# Fitting a minibinder to the helical face of a HEPN domain

This site mixes two kinds of chemistry. Tryptophans and leucines offer greasy surface to cover, while the arginines, lysine and aspartates among them need polar partners or continued access to water. A binder must serve both along one largely helical face.

The target is the SAV-6107-like HEPN domain-containing protein from Streptomyces, possibly just one domain of it: MDHEHWLRGQRLEACRALLAAYDEYAIAASMLTRALEREVEGSRDIGHAFGQAVSAFRNAYWQVRLVGSADVREHASRLRRHFEDHKDCVDQWLDAVLSMQGATIASARAEEERLRVQLGELHDAFMETASRAVSERPANA

The starting design is a 74-residue minibinder: MKLKFLSKKGLSPEELKEIKEYAEAIEEEIESSDKSLETNPPKNKEEVEKLSKKYMGLNKRLAKFDDKILDALN

All structures and outcomes here are computed, so even plausible effects on binding remain unmeasured predictions. Each variant is made from the best design so far and compared with it. Mutations always refer to the binder.

## Helices 2 and 3 across the target's face

According to the structural model, N59→K + D66→A greatly decreases binding. In the starting design, binder N59 hydrogen-bonds to the target's R58 backbone and to the target's own N59, while binder D66 forms salt bridges with target R58 and K87. The variant has no reliable placement on the target. Removing an acid and adding a lysine near positive residues is a likely cause, though the two effects cannot be separated.

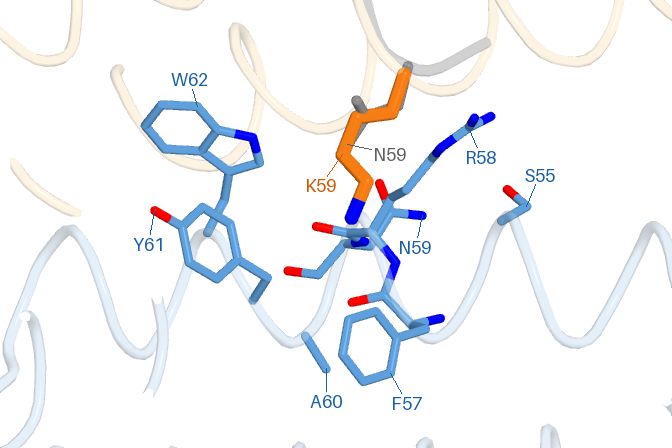
N59→K near target R58 and N59, with the variant laid onto the earlier pose, the old side chain in gray, the new one in orange and target residues in blue. Each close-up shows one of several predicted models, with close polar atoms joined by dashes; only those that persist from model to model count as bonds in the text.

Bearing D34→M + P42→K, the binder is predicted to bind less strongly. Binder D34 lies against target W62 and holds R65 through a salt bridge and a backbone hydrogen bond, whereas binder P42 only grazes target H3 and L66. The model cannot settle on a pose for this variant. Methionine cannot replace the salt bridge, but losing a proline may also loosen the loop.

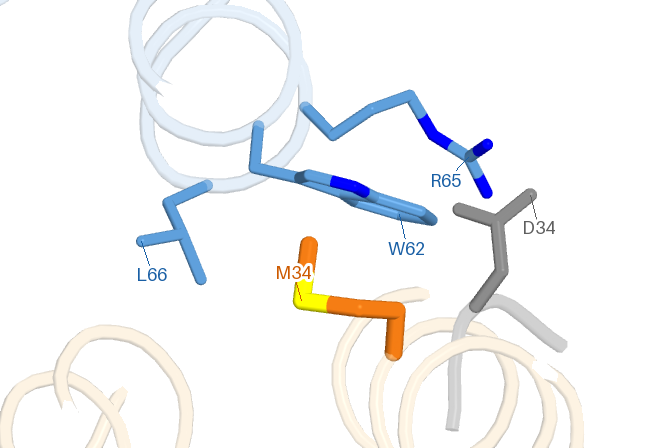
D34→M beside target W62, R65 and L66.

The M56→Q change seems to do almost nothing to predicted binding. The methionine rests against target N59, which glutamine hardly reaches. The pose also shifts, bringing binder L6 against target L98. Either the methionine contributes little or the new contact makes up for it, and the starting design stays in place.

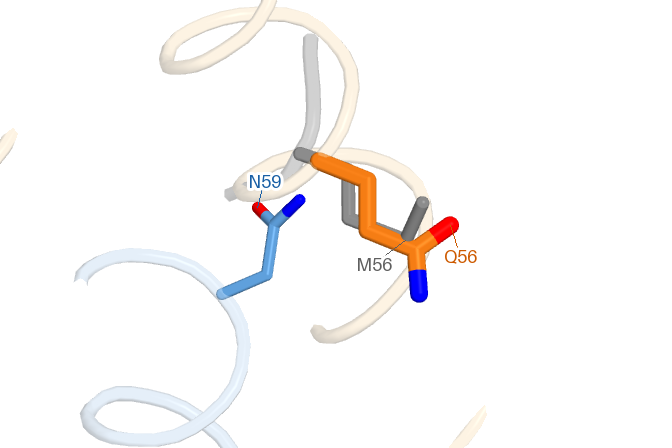
M56→Q beside target N59.

If we introduce S52→V, we can expect looser binding. The binder's serine hydrogen-bonds to target Q63, and with valine no dependable pose emerges. Valine has no hydroxyl for that bond, and its branched side chain suits helices poorly, so either property could contribute.

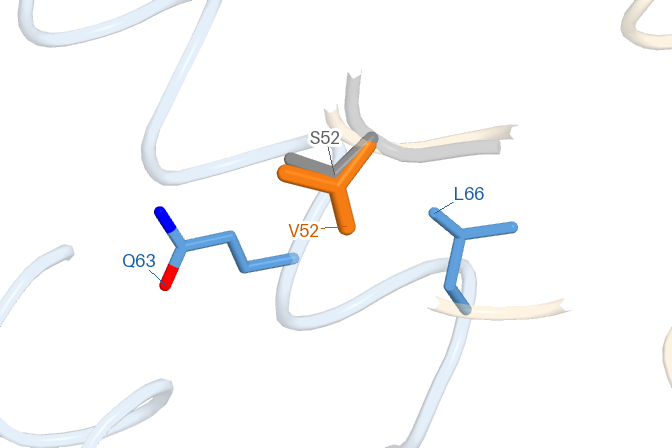
S52→V beside target Q63 and L66.

In terms of predicted binding, Y55→V makes the binder inferior to the best design so far. The binder's tyrosine covers target W62 and L66, and the valine variant cannot be placed with confidence. Valine is hydrophobic but much shorter, which suggests that this patch needs a side chain with reach and breadth.

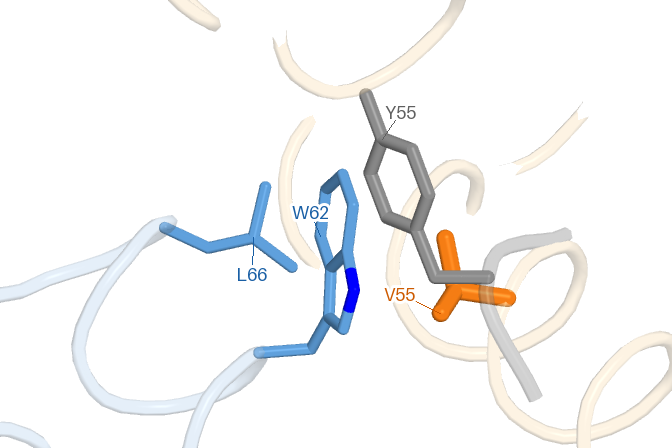
Y55→V beside target W62 and L66.

## Helix 1 and the contacts around target W6 and L66

When F5→H + L6→I is modeled, the stability of the complex is about the same. Originally, binder F5 and L6 only brush the target around D95. In a shifted pose, the histidine touches and hydrogen-bonds to target E41, while the isoleucine skims target V97. Helix 1 appears loosely seated here, trading contacts without a net gain, and neither mutation is kept.

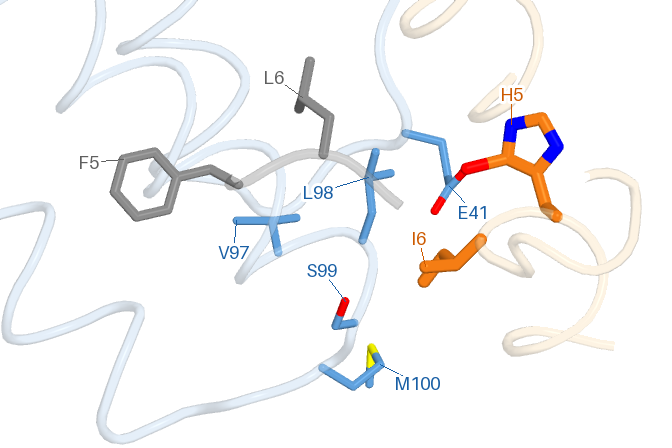
F5→H + L6→I near target E41, V97 and L98, with the old binder laid onto the new pose.

According to the structural model, L37→F + K43→S decreases binding. Binder L37 nestles against target R65 and L66, and binder K43 has a backbone hydrogen bond to target H3. The variant's pose is too uncertain to read new contacts from. The ring may crowd the leucine's space, or serine may alter the loop.

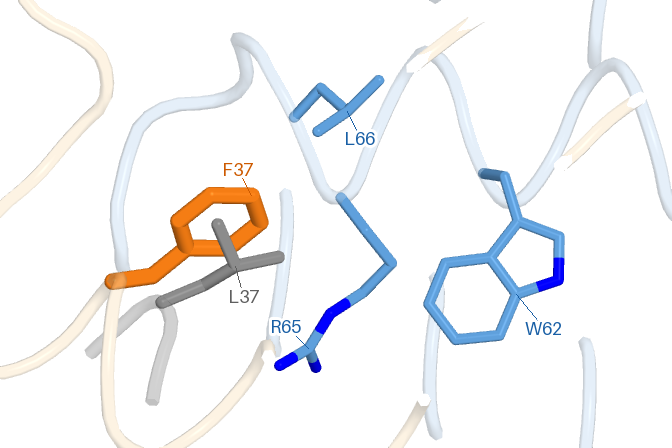
L37→F beside target W62, R65 and L66.

Bearing K4→N + V48→I, the binder is predicted to bind more strongly, and this variant becomes the best design so far. Binder I48 meets target W6 and V67 as valine does, perhaps filling the space better with its extra carbon. Binder K4 has no lasting contact, and its replacement only brushes target D95.

The clearer changes lie nearby in helix 1. Binder F5 gains a backbone hydrogen bond to target D95 and settles against L98, while binder K8 meets target S99. Better seating of this helix may explain the gain, but neither mutation can be credited alone.

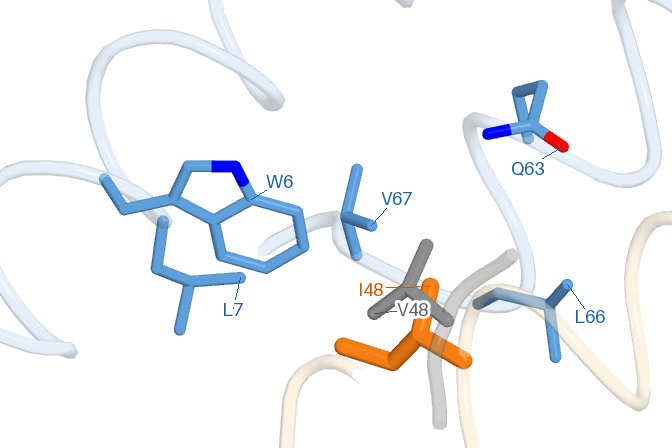
V48→I among target W6, L7, L66 and V67.

## The C-terminal stretch of the binder

The L70→Y change seems to help predicted binding greatly, and it is carried forward. The leucine's one clear partner is target G47. Tyrosine extends across target G47, F50, G51 and L94 and hydrogen-bonds to D91. Glycines have no side chain, so they leave a shallow hollow on a helix where a flat ring can lie. Tyrosine probably succeeds by filling that hollow while offering a hydroxyl to the acid at its edge. Helix 1 also gains hydrogen bonds, from the backbones of binder N4 and F5 to target D95 and S99 respectively.

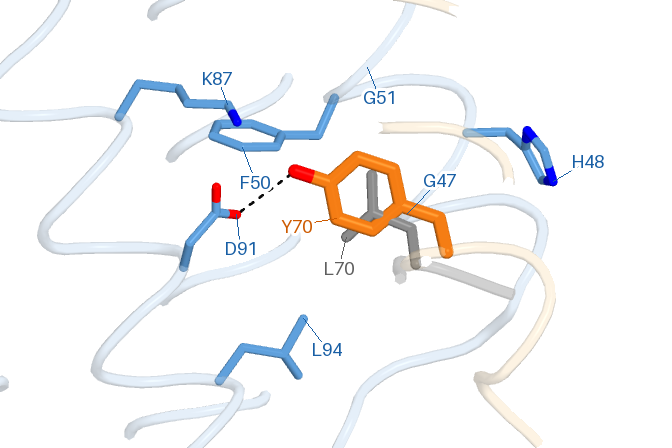
L70→Y among target G47, F50, G51, D91 and L94.

If we introduce D71→Q, we can expect roughly steady binding. The aspartate scarcely contacts target R44, whereas in the variant binder Q71 and L73 both make backbone hydrogen bonds to it. Meanwhile, binder F5 and K8 lose their hydrogen bonds to target S99. These changes may cancel, and D71 is retained.

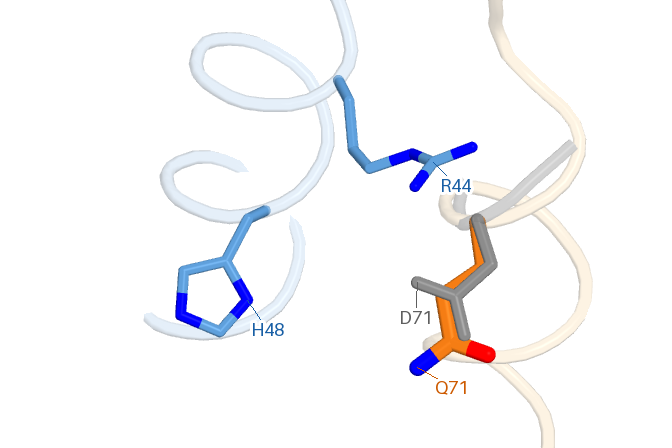
D71→Q beside target R44 and H48.

In terms of predicted binding, S52→Q + L73→R makes the binder far inferior to the best design so far. Binder Q52 preserves the hydrogen bond to target Q63 and adds contact with L66. Binder L73 lies against target S43 and L94, but arginine finds no stable partner, and helix 1 loses hydrogen bonds to target D95 and S99. The contacts point toward the lost leucine, although a cost from the larger glutamine cannot be excluded.

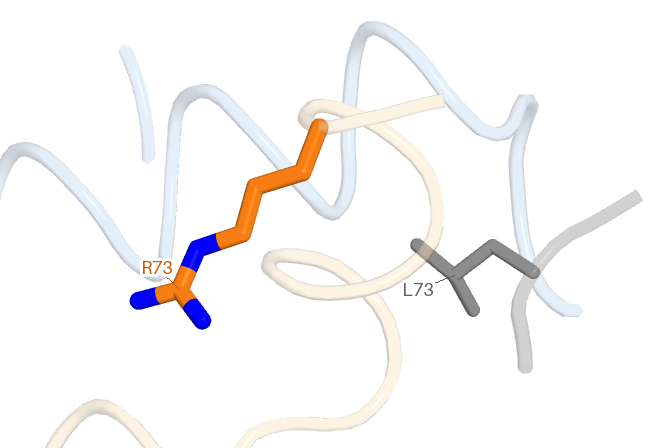
L73→R, with the old binder laid onto the new pose and no target residues drawn.

## The arginine flank and the glycine hollow

When D34→E + N44→D is modeled, the complex is about as stable as before, and the pair is not kept. Glutamate, one carbon longer than aspartate, retains target W62 and the R65 salt bridge while reaching R80 and hydrogen-bonding to Y61. It gives up the backbone hydrogen bond to R65. Binder position 44 only grazes target H3 either way. The contacts do not explain why the added interactions bring no net gain.

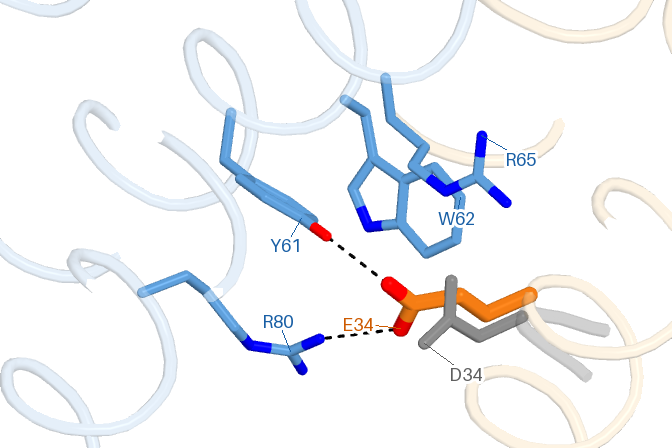
D34→E among target Y61, W62, R65 and R80.

According to the structural model, M56→Y + Y70→Q sharply decreases binding. Binder Y56 makes fuller contact with target N59 than methionine does. Binder Q70, however, only skims target G47, H48 and L94, giving up the ring's coverage and its bond to D91. Binder N4 also loses its hold on target D95. Given the effect of L70→Y alone, emptying the hollow is the likelier cause.

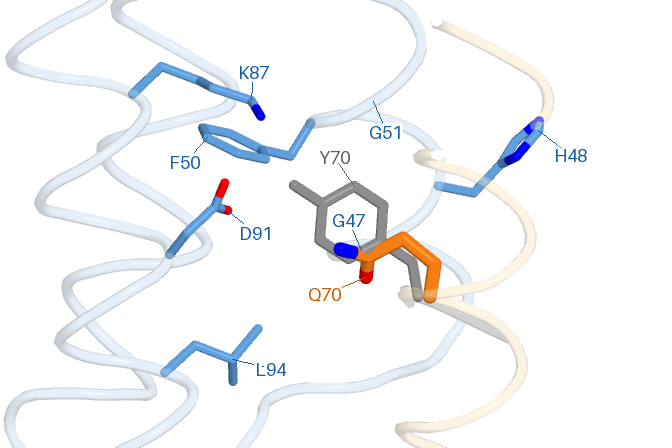
Y70→Q among target G47, H48, F50, G51, D91 and L94.

Bearing D34→V + E38→R, the binder is expected to bind less strongly. Valine loses the aspartate's contact with target W62 and its bonds to R65. Binder E38 is only marginally in touch with R65, and arginine there has no steady partner. Binder L37 also slips off R65, and hydrogen bonds to target S99 disappear. Replacing two acids beside a target arginine plausibly spoils the charge match.

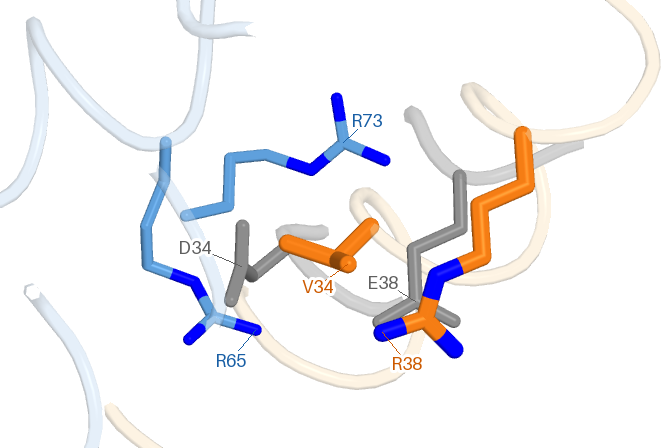
D34→V + E38→R near target R65 and R73, with the old binder laid onto the new pose.

The K8→Y + L37→F change seems to hurt predicted binding. Binder K8 touches target S99 and hydrogen-bonds to its backbone, while tyrosine makes no lasting contact, and binder N4 and F5 lose hydrogen bonds to target D95. Binder F37 meets the same target residues as leucine: W62, R65 and L66. The visible damage is in helix 1, but phenylalanine has now appeared in two weaker variants and may share the blame.

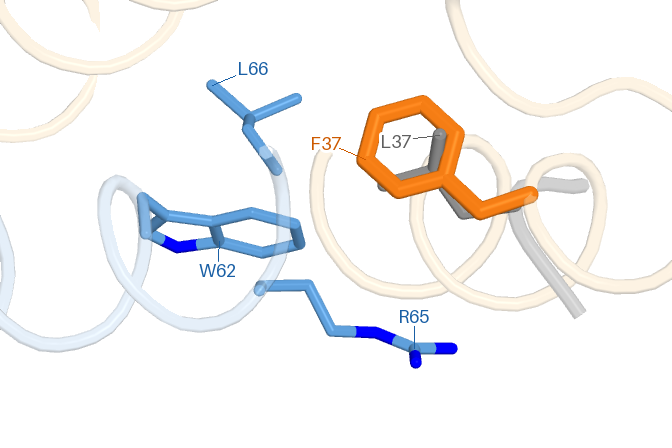
L37→F beside target W62, R65 and L66.

If we introduce D34→E + A63→L, we can expect tighter binding, and both mutations are kept. Binder E34 again reaches target Y61 and R80 while holding W62 and R65. Binder A63 hardly reaches target S55, but leucine spreads over G51, Q52 and S55, next to the tyrosine's hollow. The gain comes despite lost contacts, including binder L37 with target W62 and binder N59 with the target's R58 backbone. Since D34→E brings no gain alongside N44→D, leucine is the likelier contributor, though it is never tested alone.

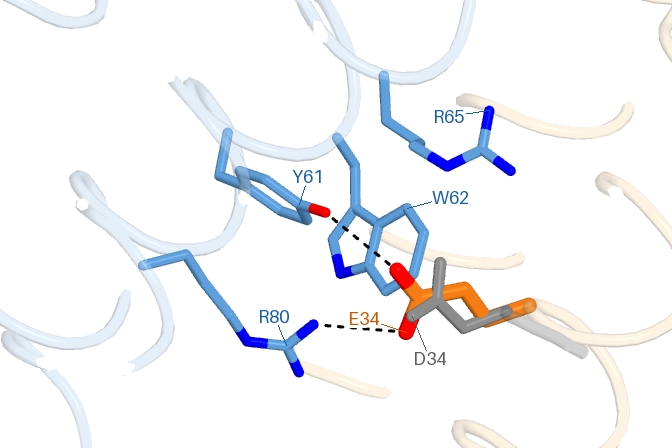
D34→E among target Y61, W62, R65 and R80.

## What this target asks of a binder

The best design overall carries K4→N + D34→E + V48→I + A63→L + L70→Y. It has a confidently modeled interface and is predicted to bind far better than the start.

Its sequence is: MKLNFLSKKGLSPEELKEIKEYAEAIEEEIESSEKSLETNPPKNKEEIEKLSKKYMGLNKRLLKFDDKIYDALN

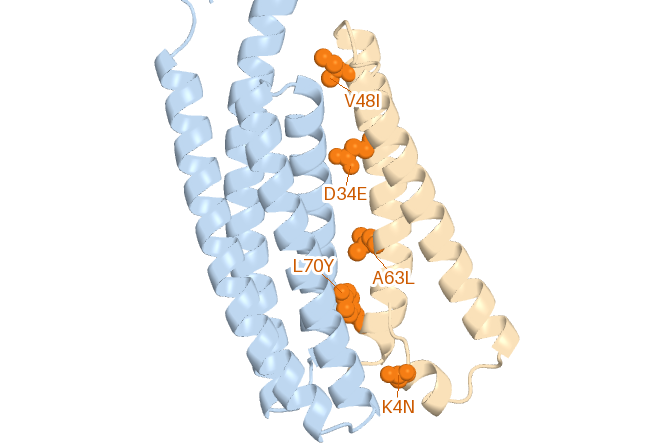
The final complex, with the target in pale blue, the binder in pale orange and side chains that differ from the start as orange spheres.

The predictions most clearly favor tyrosine at binder position 70, lying over target G47 and G51 and bonding to D91. They also favor a large aromatic at binder 55 over target W62 and L66, and a small hydrogen-bonding residue at binder 52 for target Q63. Evidence from paired mutations supports aliphatic side chains at binder 37, 48, 63 and 73.

The same kind of evidence favors acids at binder 34, facing target R65 and R80, and at binder 66, facing target R58 and K87, with asparagine at binder 59. Binder N4, F5 and K8 seat helix 1 against target D95, L98 and S99, and several weaker variants lose part of that hold.

The predictions argue against valine at binder 52 or 55 and, less directly, against shrinking the ring at 70, putting arginine at 73, or removing acids and adding positive charge opposite the target's arginines.